The surface this nanobody covers is a stretch of loop and two neighboring helices on a phosphopantetheine-binding protein from Actinomycetes, where nonpolar side chains lie among charged ones. All structures and outcomes here are computed, with no binding measured in the laboratory.

Target sequence: MSVEELARLVAGVWAELLGVEVGVDDDFYGLGGHSLIAVRTAARLRAELGLRVPVRVIMENPTPNALAALLADAVASAAR

Starting nanobody: EVQLVESGGGLVQAGGSLRLSCVASGIIVEDHDFAWYRQPPGNERDWVATIFHRYTFYADSVKGRFTVSRDNAKNTLYLQMNSLEPEDTATYYCWDDEEEIWGQGTLVTVSS

Computed backbone of the complex, before any changes:
Amino acid sequence: MSVEELARLVAGVWAELLGVEVGVDDDFYGLGGHSLIAVRTAARLRAELGLRVPVRVIMENPTPNALAALLADAVASAAR
Amino acid sequence: EVQLVESGGGLVQAGGSLRLSCVASGIIVEDHDFAWYRQPPGNERDWVATIFHRYTFYADSVKGRFTVSRDNAKNTLYLQMNSLEPEDTATYYCWDDEEEIWGQGTLVTVSS
Repeated sequence: MSVEELARLVAGVWAELLGVEVGVDDDFYGLGGHSLIAVRTAARLRAELGLRVPVRVIMENPTPNALAALLADAVASAAR
Repeated sequence: EVQLVESGGGLVQAGGSLRLSCVASGIIVEDHDFAWYRQPPGNERDWVATIFHRYTFYADSVKGRFTVSRDNAKNTLYLQMNSLEPEDTATYYCWDDEEEIWGQGTLVTVSS
């Protein structure tokens, strides 16, 4: 899965959870995101991709592009 | 049985440094993600730092002063604490994010 595809997946998850359209550079907190939304995001990433992502990591990477770039790099390192 | 054991706490003067250790058994530290939390006296447990794969993240209050790292040869997680302040006084806990377990804690007291 490319960084672009992962960013769109994250944006789609946030759009569903927040009830607004979410662009890949939109700030999670500016859209009304908070820790409960981050918890639900972590659950969705685990369910859909098998990725275990600490809630704090989601909160510290608050755009779909930023989170996707970090996760894609982490997955590539683990696969080795 | 998975266990985490913190050590390295103690009494230190403001401006000083300490390195905390979290020794793991039953798991391989290289393969897990971890966090440090702290509980000041009479308060709730607060997040301090996270290590996720090669990435580290810090609470604003400790950024630039604290560093989390792994020592894979010793199966140990470290928290290096520099420029300590009295507000850093707390019991420090390591947390394994995959196993969802805490260590027993190590007390850090920072005096002025």

Residues are numbered sequentially along each chain, without an antibody numbering scheme. At the start, the binder's framework W47 rests against the target's R56 and E60. Its CDR2 covers the target's P54, V57, L70 and nearby residues, while its CDR3 meets the target's R52. Each design mutates the parent sequence, meaning the best one so far.

What happens with F57M/E98K, in CDR2 and CDR3? Predicted affinity is higher, and this becomes the parent sequence. M57 keeps the phenylalanine's contacts with the target's V57 and E60 but leaves L70. K98, like the glutamate, lies against the target's R52, which gains a salt bridge to the binder's D97. The binder's F52 trades the target's L71 for V53, and Y55 loses its hydrogen bond to the target's D73. The new salt bridge may explain the gain, but neither mutation is tested alone.

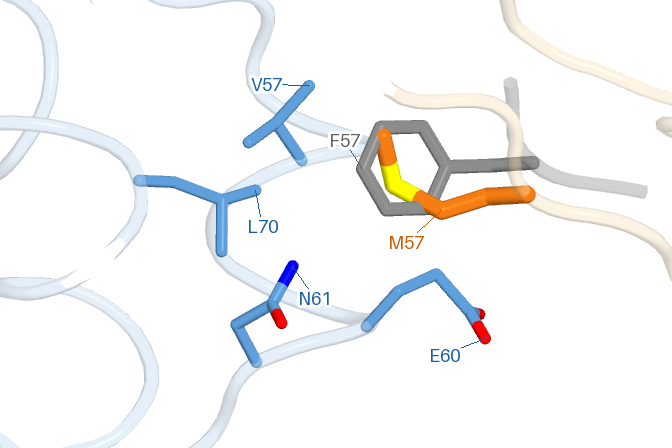
F57M beside the target's V57, E60, N61 and L70, with the old side chain gray, the new one orange and target residues blue. Dashes in these pictures mark polar contacts in a single prediction; a bond that most other predictions lack is treated as absent in the text.

How does I28L/Y55S, in CDR1 and CDR2, compare? It ranks higher, and both mutations are carried forward. Position 28 stays clear of the target with either side chain. Y55 lies against the target's L70 and D73, whereas the small serine only grazes them. Lost contact does not itself explain a gain, though removing the ring may give neighboring binder residues room to settle.

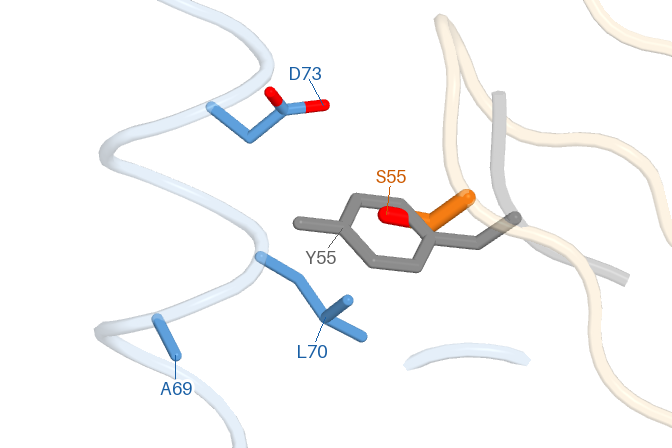
Y55S near the target's A69, L70 and D73.

What follows from R54K/D97V, in CDR2 and CDR3? The predicted loss is large, so the parent sequence stays. In the parent, R54 forms a salt bridge with the target's D73. D97 forms another with the target's R52, adds a backbone hydrogen bond to it and touches P54. The variant cannot be placed reliably. Valine cannot pair with a charge, and lysine lacks arginine's broad hydrogen-bonding group, so either mutation could be responsible.

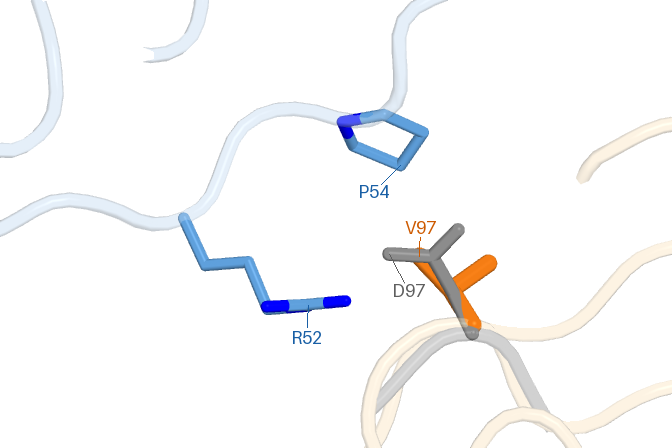
D97V laid onto the parent's pose, with the target's R52 and P54.

And F52Y/R54K, both in CDR2? This design ranks far lower and is dropped. The parent's F52 sits among the target's V53, P54, V57, L70 and A74, and tyrosine keeps all but L70. K54 makes no lasting contact, so the salt bridge to the target's D73 disappears despite the conserved charge. The added hydroxyl may also suit this nonpolar patch poorly.

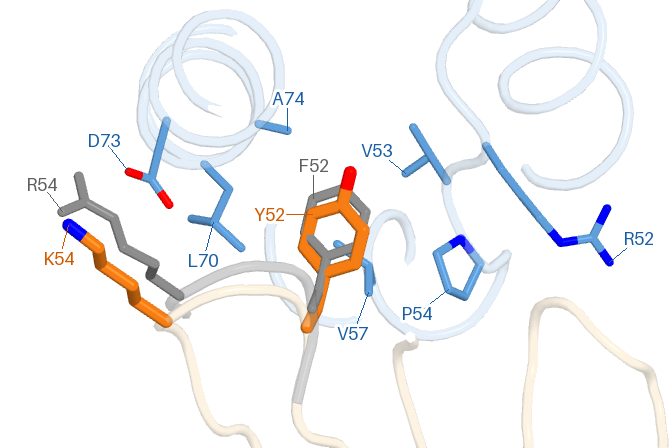
F52Y/R54K with target residues including P54, V57, L70 and D73.

Where does S55Y/K98Y leave the design? Predicted affinity is much lower, and neither mutation is kept. Y55 again leans on the target's L70 and D73, and Y98 takes over the lysine's contact with the target's R52. However, the binder's D97 loses its salt bridge to that arginine, a loss that the added ring contact apparently does not repay.

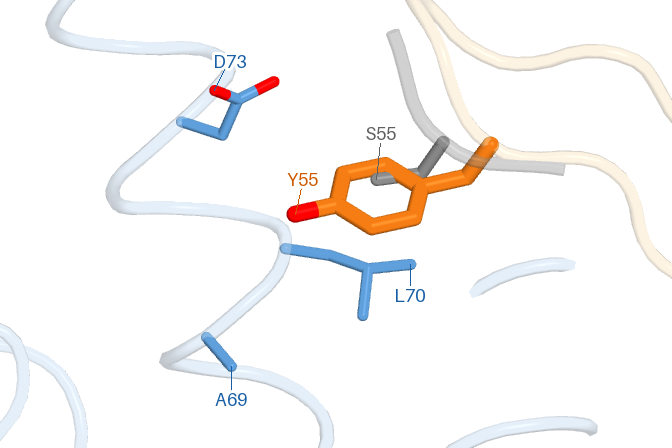
S55Y next to the target's A69, L70 and D73.

What does R54G/S55R do in CDR2? The modelled interface deteriorates sharply, leaving the parent sequence in place. G54 is out of contact, while R55 takes over the salt bridge to the target's D73 and lies along L70. The binder's K98 also comes away from the target's R52. The same charge pair made from the next position seems a poor substitute, and glycine may loosen the loop.

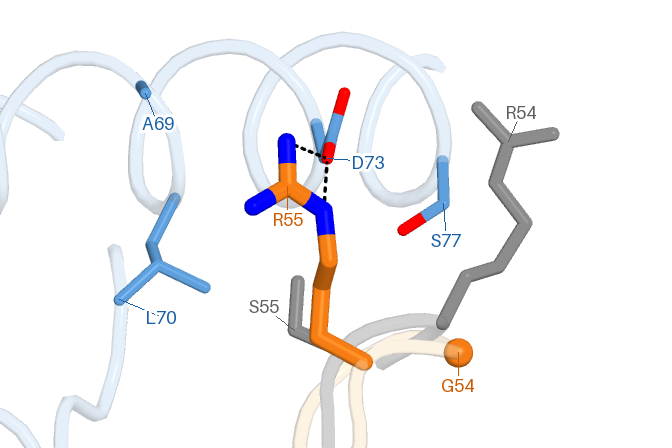
R54G/S55R with the target's A69, L70, D73 and S77.

How does S55Y/E100M, in CDR2 and CDR3, fare? It is predicted to be very harmful and is discarded. Tyrosine again makes fuller contact than serine with the target's L70 and D73. Uncharged M100 merely brushes the target's R52, where glutamate forms a salt bridge. Either mutation could matter, although both designs that restore Y55 fall well below the parent.

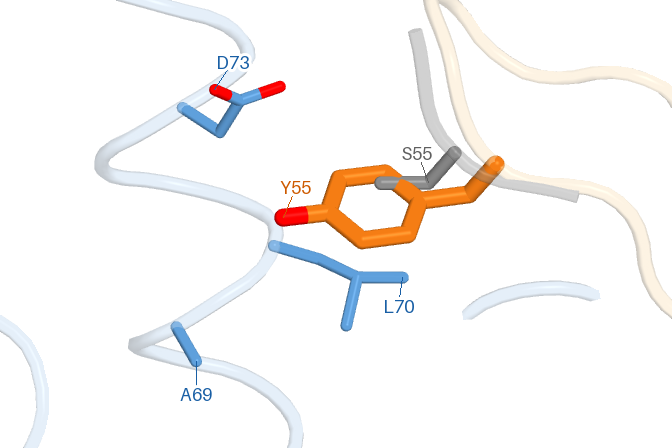
S55Y beside the target's A69, L70 and D73.

What comes of D33F/K98S, in CDR1 and CDR3? A large predicted loss rules it out. In the parent, D33 just reaches the target's R52 and K98 lies against it. The variant has no dependable modelled position, so its contacts are unknown. A bulky ring at 33 might crowd the target's loop, while serine offers little of lysine's long contact surface.

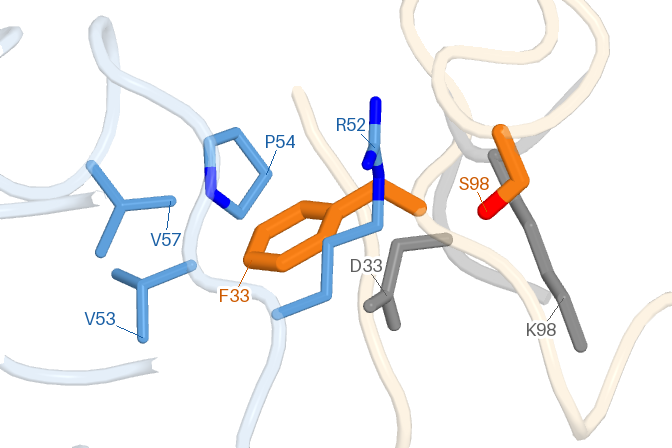
D33F/K98S laid onto the parent's pose, with the target's R52, V53, P54 and V57.

How does H53Q/K98Y, in CDR2 and CDR3, rank? Far lower, so the parent sequence is unchanged. Q53 keeps the histidine's contact with the target's A74. Y98 lies against the target's R52 and gains a backbone hydrogen bond to it, but the binder's D97 loses both its hydrogen bond and its salt bridge there. The binder's F52 also leaves the target's V53. Both designs with Y98 break the D97 salt bridge, suggesting that this ring disturbs its neighbor.

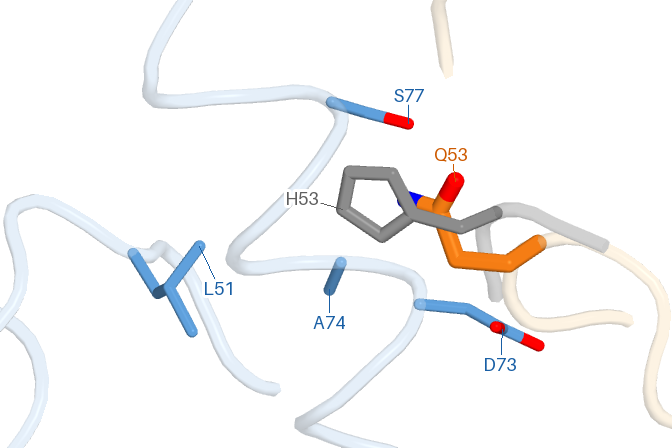
H53Q with the target's L51, D73, A74 and S77.

What is the effect of E30R/F34L, both in CDR1? The modelled interface improves, and this is the new parent sequence. Neither position holds a contact with the target before or after, so any effect is probably indirect, perhaps through loop shape or overall charge. The binder's D33 now rests against the target's P54, while E100 loses its salt bridge to the target's R52, which therefore seems dispensable here.

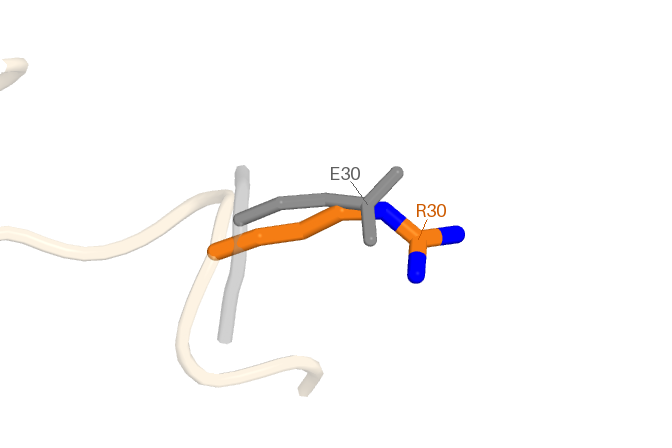
E30R, with no target residue close enough to be drawn.

What about F52Y/D97G, in CDR2 and CDR3? Predicted affinity is far lower, and the pair is set aside. Y52 gains a hydrogen bond to the backbone of the target's R52 but again loses L70. G97 gives up all of the aspartate's contacts with the target's R52 and P54, and the binder settles in a different position. The new hydrogen bond apparently cannot make up for these changes.

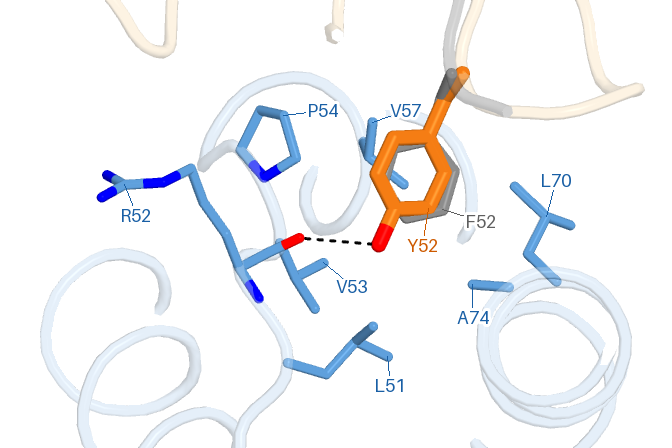
F52Y among target residues including R52, P54, V57, L70 and A74.

How does the model treat H53Q/R54K, in CDR2? It ranks the design far lower, and the parent sequence stands. The parent's H53 touches the target's A74 and its R54 pairs with the target's D73, but no trustworthy complex emerges for the variant. Every design with K54 fares badly, which suggests that charge alone is insufficient, though another mutation always accompanies it.

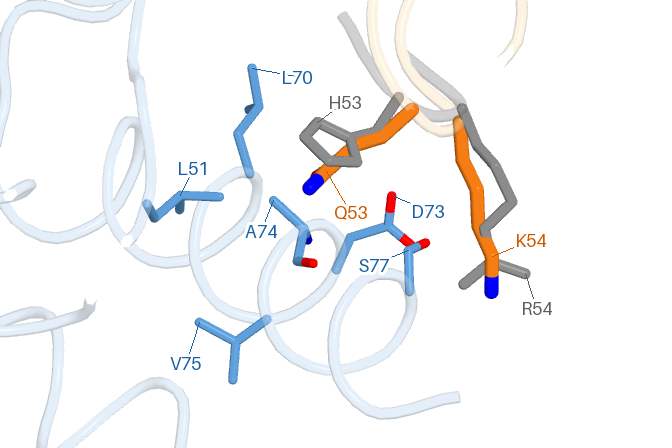
H53Q/R54K laid onto the parent's pose, with target residues including L70, D73, A74 and S77.

What results from D33T/T50G, in CDR1 and CDR2? The predicted loss is large, and neither is retained. T33 touches the target's P54 as the aspartate does. G50 loses only the threonine's faint contact with the target's R56 and V57. These small differences do not explain the outcome, though glycine could weaken the support beneath CDR2.

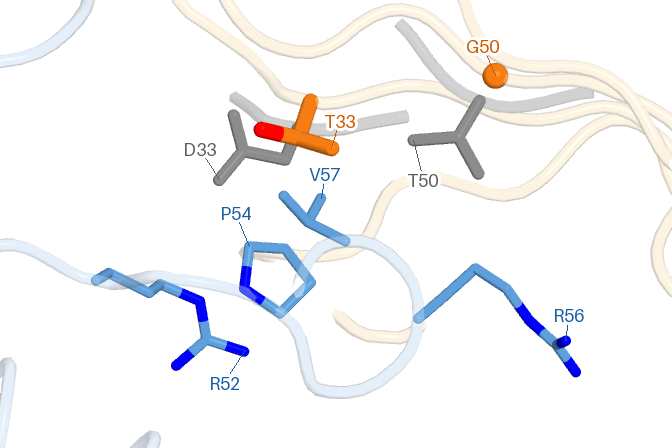
D33T/T50G with the target's R52, P54, R56 and V57.

Where does S55D/D97A, in CDR2 and CDR3, land? Far below the parent sequence in predicted affinity, so it goes no further. S55 touches the target's L70 in this parent and D97 holds the target's R52, but the variant's placement is uncertain. Alanine cannot form that salt bridge, and an aspartate at 55 might be repelled by the target's nearby D73.

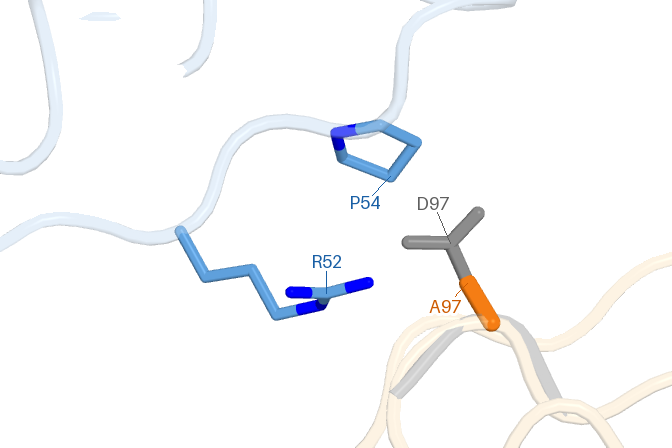
D97A laid onto the parent's pose, with the target's R52 and P54.

What happens with D33P/T50Y, in CDR1 and CDR2? The pair is predicted to be strongly harmful and is left behind. The parent's D33 meets the target's P54, and its T50 skims the target's R56 and V57. The model finds no convincing arrangement for the variant. Proline may distort the backbone, and tyrosine may not fit the space that threonine occupies.

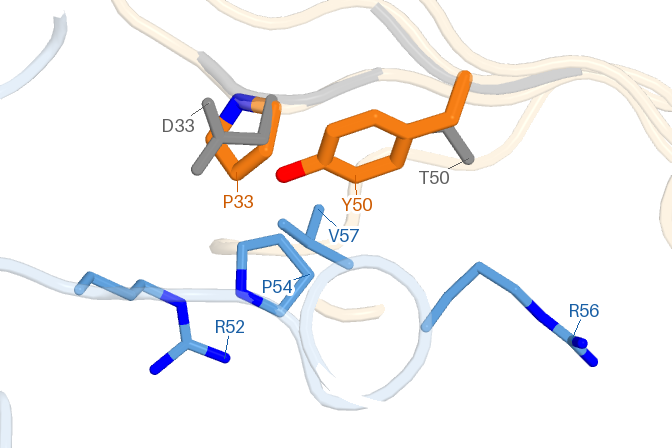
D33P/T50Y laid onto the parent's pose, with the target's R52, P54, R56 and V57.

How does D33F/F52Y, in CDR1 and CDR2, perform? It ranks much lower and is not adopted. Both original side chains touch the target's P54, with F52 spreading across the surrounding nonpolar patch. The variant cannot be positioned with confidence, so crowding of that proline by two enlarged side chains is only a possibility.

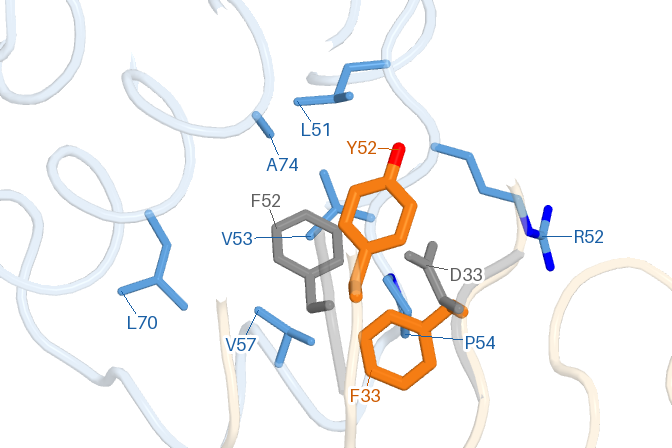
D33F/F52Y laid onto the parent's pose, with target residues including R52, P54, V57 and L70.

And D33E/D97V, in CDR1 and CDR3? The result is a large predicted loss, and the parent sequence is kept. Both aspartates touch the target's P54 in the parent, but the variant yields no reliable complex. Glutamate preserves the charge at 33 with a longer reach, while valine removes the charge that pairs with the target's R52. Every design replacing D97 ranks far lower, although none changes it alone.

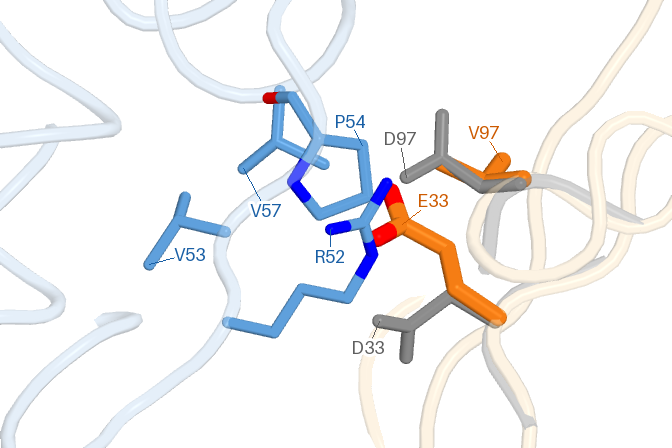
D33E/D97V laid onto the parent's pose, with the target's R52, V53, P54 and V57.

The best design overall carries I28L/E30R/F34L/Y55S/F57M/E98K. It ranks far higher than the starting nanobody, and its interface is predicted with confidence.

Final sequence: EVQLVESGGGLVQAGGSLRLSCVASGILVRDHDLAWYRQPPGNERDWVATIFHRSTMYADSVKGRFTVSRDNAKNTLYLQMNSLEPEDTATYYCWDDKEEIWGQGTLVTVSS

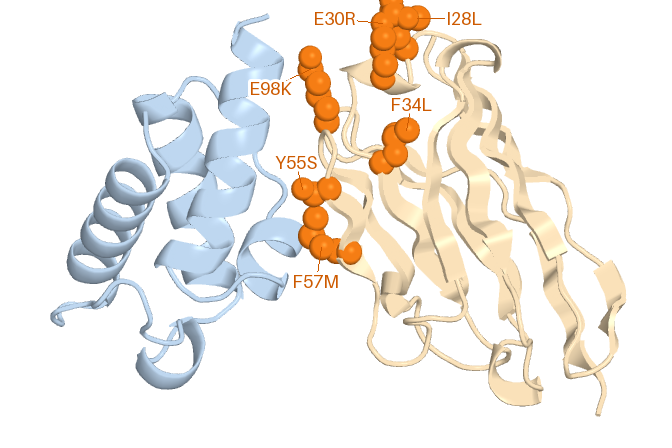
The whole final complex, with the target pale blue, the binder pale orange and side chains that differ from the start as orange spheres.

Because mutations come in pairs, preferences at single positions remain inferences. The predictions favor a nonpolar center flanked by salt bridges. Phenylalanine at binder position 52 covers the target's V53, P54, V57, L70 and A74. On one side, arginine at 54 pairs with the target's D73. On the other, aspartate at 97 holds the target's R52, with lysine at 98 alongside. Around them, the binder's W47 meets the target's R56 and E60, H53 meets A74, flexible M57 meets V57, small S55 meets L70, and D33 meets P54.

The predictions disfavor designs with tyrosine at binder positions 52, 55 or 98, lysine or glycine at 54, an uncharged residue at 97, or replacements for D33 and T50. On this target, they favor preserving the central ring and both salt bridges over adding bulk or extra hydrogen bonds around them.